# Shaping a minibinder against a Knr4/Smi1-like protein

The starting design is a helical, 64-residue minibinder that sits against loops, strand residues and helical residues of a Knr4/Smi1-like domain-containing protein from Planctomycetia. All structures and binding outcomes here are computational estimates, and none has been measured.

Target sequence: MSIFEEIEQLLNDLDAFIAGGQPEAMVGAAESKLGVSFPPSFREYLVRWGNISCDDLEYYGLTRNGDFDKGGVPNCVWFTMSKRTTVGLPHSLIVFRNINDEEYLCIDTDQALDNDERKIAIWDNIEREISQTLDVNFADFLLEELTEISDDA

Starting binder sequence: MSNLDYLRSRFSPELAEKVRRAAKAWYAGEPYDGDISPEEKDEILSKLAPGPLRRAMEEYFRDQ

Structure prediction before any mutation:
Amino acid sequence: MSIFEEIEQLLNDLDAFIAGGQPEAMVGAAESKLGVSFPPSFREYLVRWGNISCDDLEYYGLTRNGDFDKGGVPNCVWFTMSKRTTVGLPHSLIVFRNINDEEYLCIDTDQALDNDERKIAIWDNIEREISQTLDVNFADFLLEELTEISDDA
Amino acid sequence: MSNLDYLRSRFSPELAEKVRRAAKAWYAGEPYDGDISPEEKDEILSKLAPGPLRRAMEEYFRDQ
């Protein structure tokens, strides 16, 4: 079973809110707007699910209305672009989770892993800096968090 | 906890299902085909904890 099949099973078990997968053209448009290349795991997430929410946690991504300039949360392009100007978020970061506006969980496109993957960074929005970098790709991070949510009965 | 378990912990089974369907529709960018009364709207917004789901429902109601 691929990691994405494991994630999908967890999403079904958690009755997740799923926006719906986005076409490759929309993913490409998002990359162009942000000026970055998405790692394969994040691209697959967008193509499969778009964005997801469960246990009152929200993973940003792409929305069906597709408006990067007005889309709002949970559009990762809109949110990331907004934070580049409002808090000085580095252009290398793609925000996919917002924890009480105190921390952003991000893909860091400057921090390489094997197979064209990128590391996860935690942006400290109080100190306005990256506070931690995790040696995991997006799919591994997502699977781990969903597993913990499923186990927290 | 699953989304359904969370909603059932806060609302009656009938209202939990309405919130679940409305939230699913909102996230998918689709219209919700059920009815939520003004009294139900007030209950939903008063009982949801601050966070993503309450924001989603606030936006859903604003768009109606």

At the binder's N terminus, M1 makes a backbone hydrogen bond with target I149, and S2 rests on target L14. Binder N3, in helix 1, hydrogen bonds to the target backbone at L14, D15, S53 and D55.

In binder helix 2, R20 and K24 form salt bridges with target D15, while A23, K24 and Y27 gather around target F17. Binder W26 and Y27 lean on target P74, and Y27 hydrogen bonds to target E58. In binder helix 4, P52 lies against target D56 and E58, L53 meets target F17 and D56, and R55 pairs with target E58.

## Helix 2 and its surroundings

Trial 1 substitutes L to D at position 7, W to N at position 26 and Y to W at position 27. The variant is predicted to bind far less avidly than the running best, here the starting design. It cannot be placed reliably on the target. Losing the W26 ring against target P74, or the Y27 hydroxyl near target E58, could be responsible, as could a new charge in helix 1.

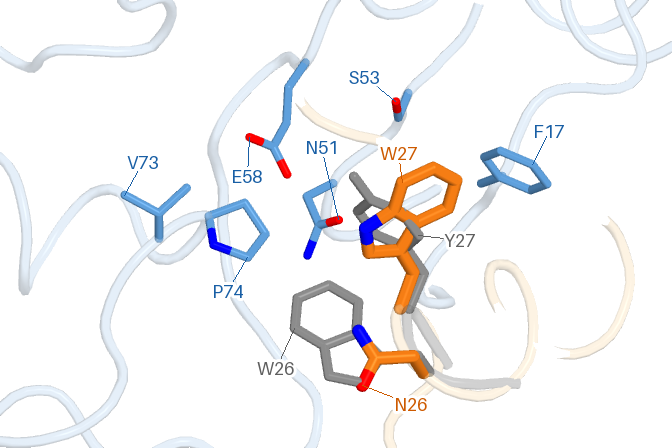
Y to W at position 27 and W to N at position 26, overlaid on the earlier pose, with old side chains gray, new ones orange and target residues, including F17, E58 and P74, blue. Dashes in these pictures mark polar contacts in a single prediction; the text follows the consensus of the predictions, so the two can differ.

Trial 2, K to R at position 24, is computed to be strongly unfavorable. Arginine keeps the salt bridge to target D15 and the contact with target F17, but loses lysine's hydrogen bond to the backbone of target A16. Binder R55 also leaves target V73. The charge is unchanged, so the broader arginine tip may fit this arrangement less well.

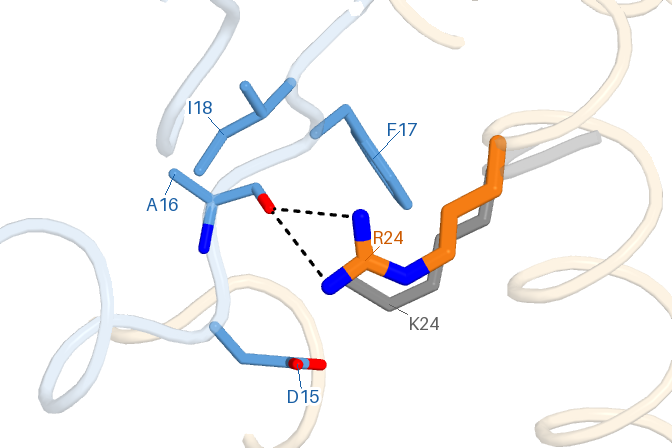
K to R at position 24, beside target D15, A16, F17 and I18.

Trial 3 combines L to K at position 7, A to D at position 28 and G to P at position 51. Per the model, binding moves sharply downward from the running best. Binder L7 has no lasting target contact, A28 only grazes target I18, A19 and R64, and G51 brushes target D56. With no dependable pose for the variant, these faint contacts do not explain the loss.

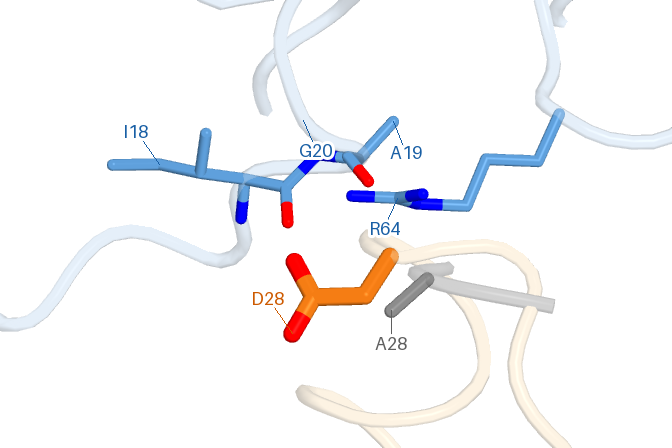
A to D at position 28, overlaid on the earlier pose near target I18, A19 and R64.

## Helix 4, the loop before it and helix 2

Trial 4 makes L to M at position 7, R to S at position 20 and R to Q at position 55. This variant is expected to bind much less avidly than the running best, and its placement is uncertain. The arginines pair with target D15 and E58, and neutral replacements cannot form those salt bridges. That is a plausible cost, though no substitution is isolated.

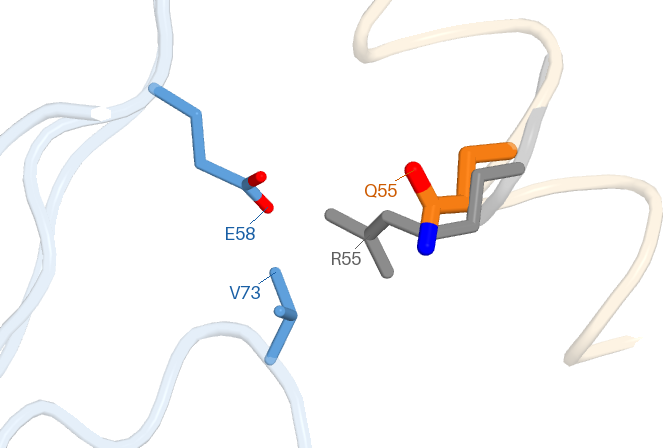
R to Q at position 55, overlaid on the earlier pose near target E58 and V73.

Trial 5 joins S to V at position 2, Y to I at position 27 and G to Y at position 51. The prediction is strongly unfavorable, and no clear binding mode emerges. Binder Y27 lies against target F17, S53, E58 and P74, and isoleucine offers neither its flat ring nor its hydroxyl. The changes beside target L14 and D56 may also contribute.

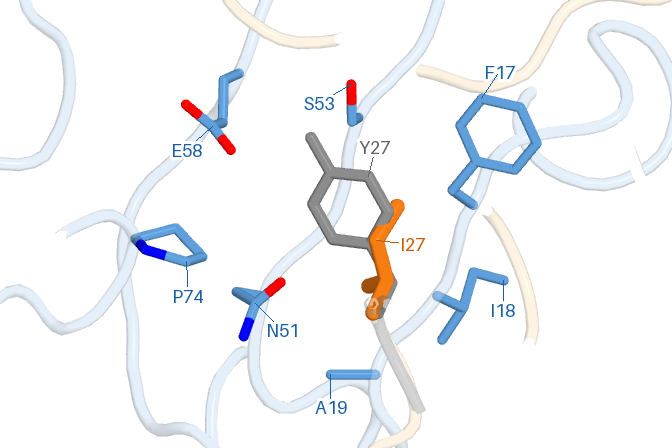
Y to I at position 27, overlaid on the earlier pose among target F17, S53, E58 and P74.

In trial 6, L to Y at position 53 sends modelled binding steeply downward. The leucine touches target F17 and has a backbone hydrogen bond to target D56, while the tyrosine variant finds no settled position. A larger, rigid ring may crowd this spot.

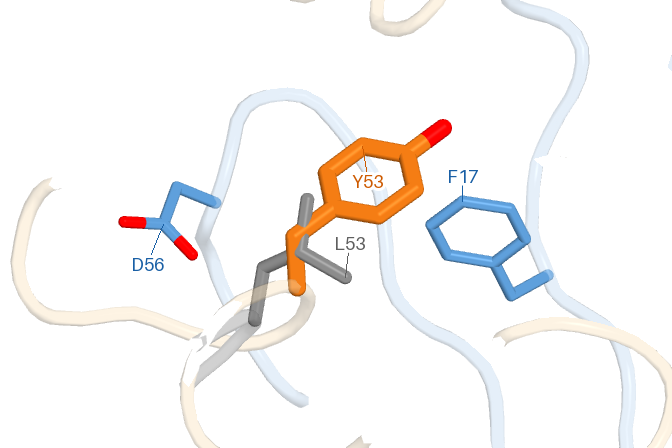
L to Y at position 53, overlaid on the earlier pose near target F17 and D56.

Trial 7 introduces S to M at position 2, A to Y at position 23 and G to H at position 51. The variant is predicted to bind far less avidly than the running best, with no trustworthy pose. Each substitution enlarges a small residue, beside target L14, F17 and D56 respectively, so crowding at any of these sites is possible.

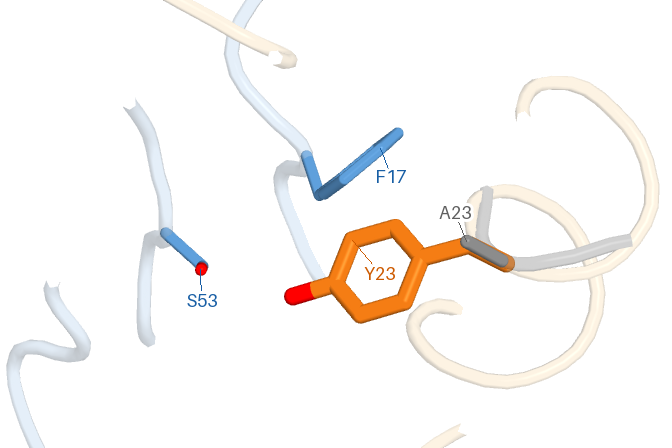
A to Y at position 23, overlaid on the earlier pose near target F17 and S53.

Trial 8, G to H at position 51 alone, is computed to be highly unfavorable. Glycine only skims target D56, yet replacing it is enough to leave the complex ill defined. The loop may need glycine's small size or backbone freedom, which would also fit the proline and tyrosine variants.

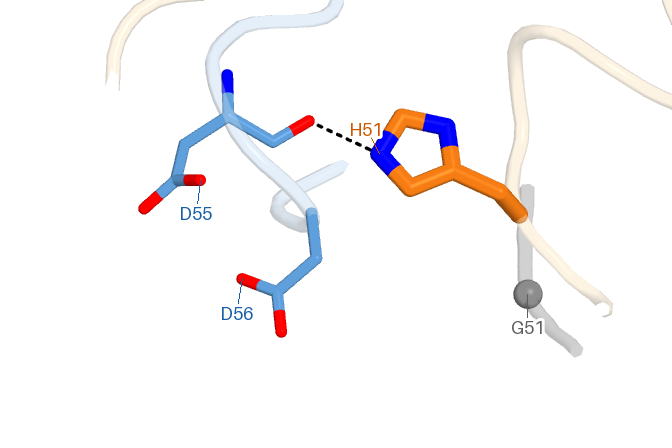
G to H at position 51, beside target D55 and D56.

Trial 9 brings L to D at position 4, R to M at position 55 and E to S at position 59. Per the model, binding moves far downward, and the pose becomes doubtful. Methionine cannot keep the salt bridge to target E58, and aspartate puts a like charge where binder L4 grazes target D15. Binder E59 has no persistent target contact. The individual effects cannot be separated.

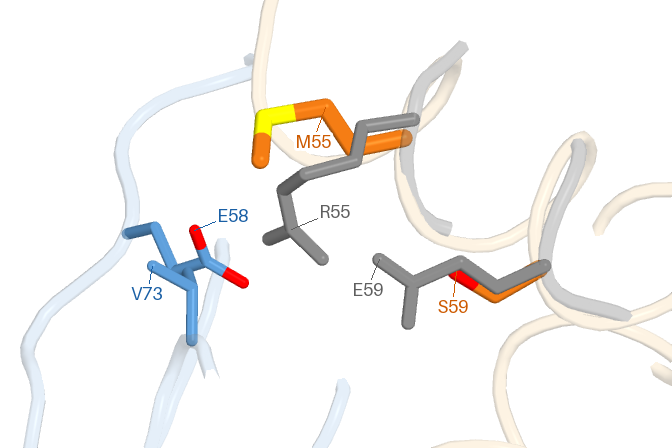
R to M at position 55 and E to S at position 59, overlaid on the earlier pose near target E58 and V73.

Trial 10 combines A to R at position 28, A to I at position 56 and M to L at position 57. The variant is expected to bind more avidly than the running best, and all three substitutions carry forward. Like alanine, binder R28 only brushes target I18, A19 and R64, adding a light touch on target N65. Positions 56 and 57 make no regular target contact before or after, and binder L53 stops resting on target F17. These contacts do not explain the gain, although helix 4 may pack differently within the binder.

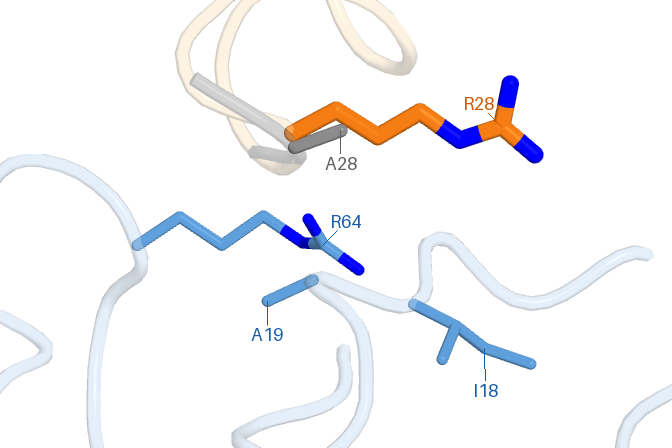
A to R at position 28, beside target I18, A19 and R64.

## The N terminus, helix 2 and the loop after it

Trial 11 applies K to R at position 24 to the new running best. It has essentially no predicted effect and is not kept. In this background the lysine merely grazes target F17, and arginine settles against that ring. Unlike in trial 2, lysine has no hydrogen bond to target A16 to lose, which may be why the same substitution fares differently.

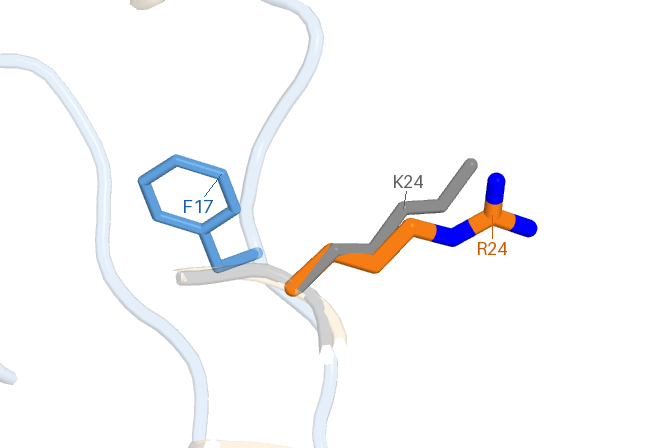
K to R at position 24, beside target F17.

In trial 12, N to E at position 3 moves modelled binding sharply downward. The asparagine nestles against target D15, F17 and C54 while hydrogen bonding to the surrounding target backbone. The glutamate variant cannot be docked with confidence. Its side chain is longer, cannot donate hydrogen bonds and brings negative charge toward target D15 and D55, all plausible penalties.

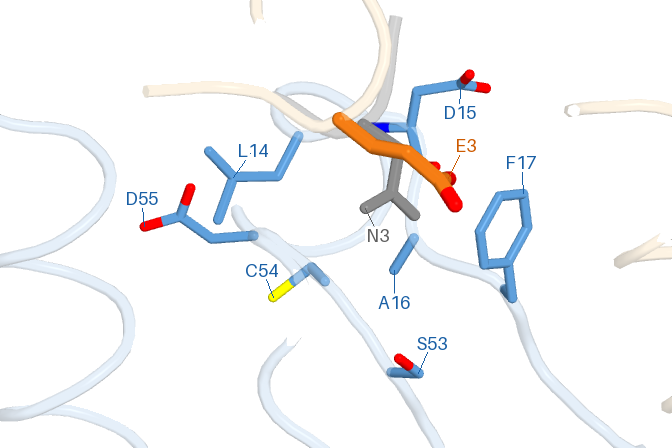
N to E at position 3, overlaid on the earlier pose among target L14, D15, S53 and D55.

Trial 13 substitutes D to P at position 33. The variant is predicted to bind more avidly than the running best and takes its place. Neither residue keeps contact with the target, so the interface offers no direct explanation. Proline may stiffen this binder loop, or removing a negative charge may help against an acidic target.

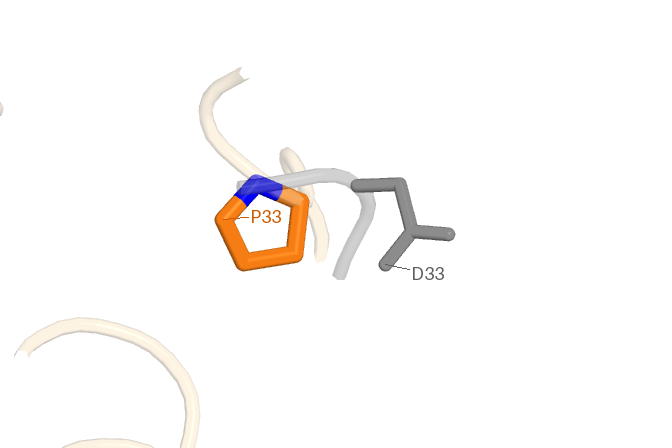
D to P at position 33, with no target residue close enough to be drawn.

Trial 14 makes S to Q at position 2, Y to L at position 27 and G to L at position 29. The computed effect is strongly unfavorable, leaving no reliable pose. In the running best, Y27 lies against target F17 and hydrogen bonds to both target S53 and E58, bonds a leucine side chain cannot make. Added bulk at position 2, by target L14, or position 29, near target R64, may share the blame.

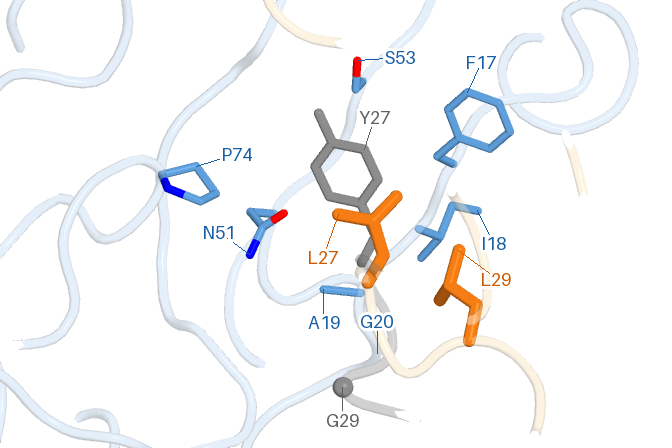
Y to L at position 27 and G to L at position 29, overlaid on the earlier pose near target F17, A19, S53 and P74.

In trial 15, N to W at position 3 drives predicted binding far downward. The variant's placement is unresolved. A bulky indole probably cannot occupy the space between target D15 and C54 or reproduce the amide's hydrogen bonds.

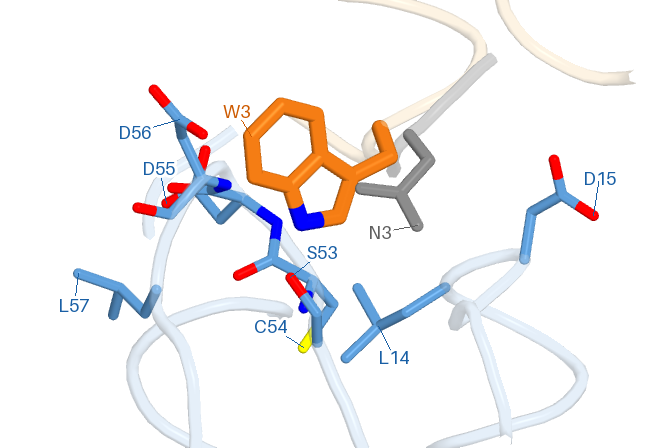
N to W at position 3, overlaid on the earlier pose among target D15, S53, C54 and D55.

Trial 16 substitutes N to L at position 3. This variant is expected to bind much less avidly than the running best, and it too lacks a convincing pose. Leucine is close to asparagine in size but nonpolar, which suggests that the target backbone here needs a hydrogen-bonding partner as well as a good fit.

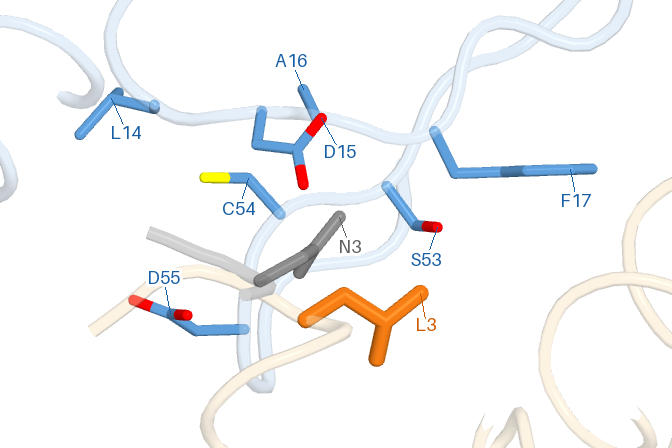
N to L at position 3, among target L14, D15, F17, S53 and D55.

## Helix 4 against target D56 and E58

Trial 17 joins M to L at position 1, K to R at position 24 and P to I at position 52. The prediction is highly unfavorable, with no well-defined complex. Binder M1 bonds to target I149 through its backbone, which leucine could also do, and arginine at position 24 is neutral in trial 11. Suspicion falls on losing P52, which fits against target D56 and E58 and may help start helix 4, but that change is not tested alone.

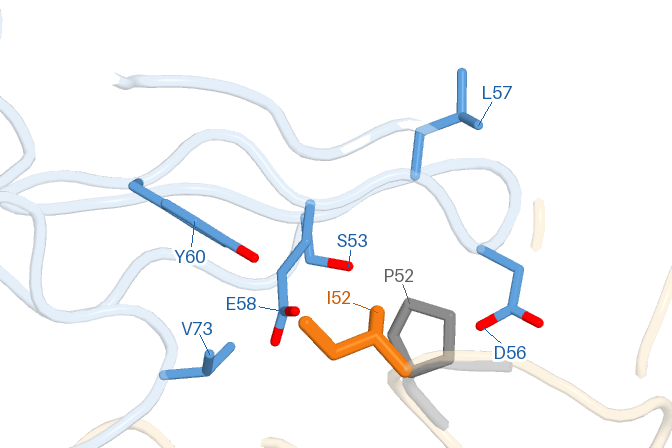
P to I at position 52, overlaid on the earlier pose near target D56, L57 and E58.

In trial 18, R to V at position 55 moves computed binding steeply downward and leaves the pose uncertain. Arginine both pairs with target E58 and lies along target V73, and short, uncharged valine presumably replaces neither role. This agrees with the earlier combinations containing glutamine or methionine here.

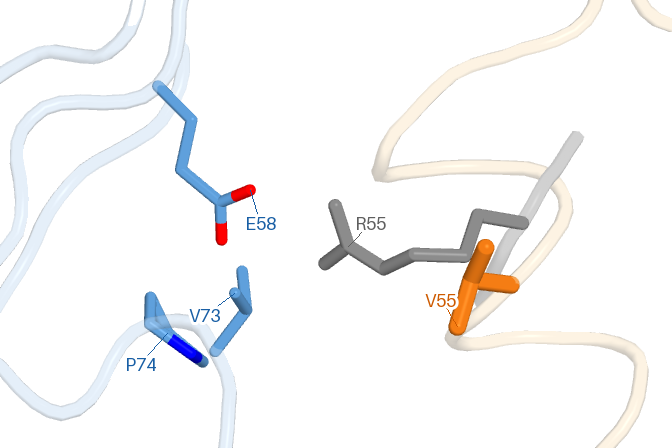
R to V at position 55, beside target E58, V73 and P74.

Trial 19 combines N to D at position 3, P to L at position 52 and L to I at position 53. The variant is predicted to bind far less avidly than the running best and has no dependable placement. Aspartate keeps asparagine's shape but trades its hydrogen-bond donor for a negative charge near target D15 and D55. The other substitutions alter the start of helix 4 against target D56, so either region could account for the loss.

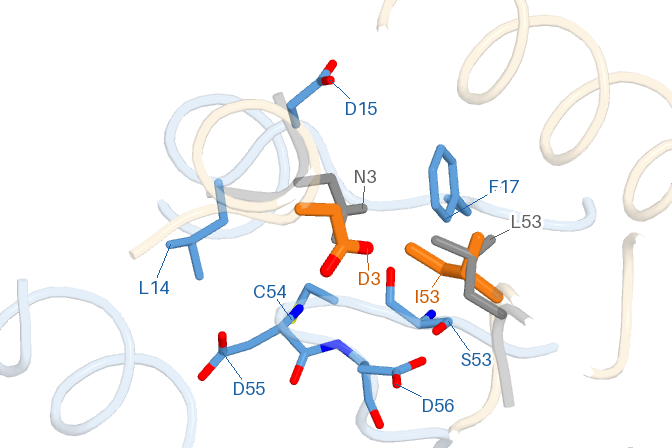
N to D at position 3 and L to I at position 53, overlaid on the earlier pose near target D15, F17, D55 and D56.

## The interface as a whole

The best design overall comes from trial 13. It carries A to R at position 28, D to P at position 33, A to I at position 56 and M to L at position 57. Its interface is confidently modelled, and it is predicted to bind far better than the starting design.

Final binder sequence: MSNLDYLRSRFSPELAEKVRRAAKAWYRGEPYPGDISPEEKDEILSKLAPGPLRRILEEYFRDQ

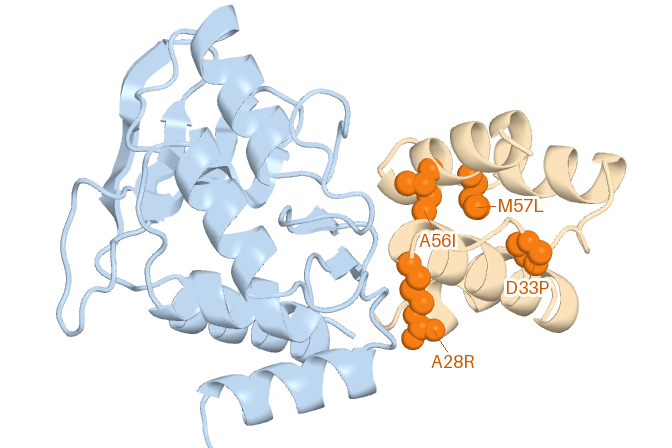
The final complex, with the target pale blue, the binder pale orange and side chains that differ from the start as orange spheres.

The predictions favor a binder with a small, neutral amide at position 3 to hydrogen bond to the target backbone, and a long, positive arginine at position 55 to meet target E58 and V73. Single substitutions support both, along with glycine at position 51 and leucine over tyrosine at position 53. Contacts and combined substitutions give weaker support to binder Y27 as a hydrogen-bonding ring by target F17, S53 and E58, a small A23 against target F17, an aromatic W26 on target P74, a positive R20 opposite target D15, and P52 at the start of helix 4.

The predictions argue against bulk at the close-fitting positions, acidic side chains near target D15 and D55, and removal of the arginine salt bridges. The predicted gains come from substitutions at the rim of the interface or away from it, with the central polar contacts left intact.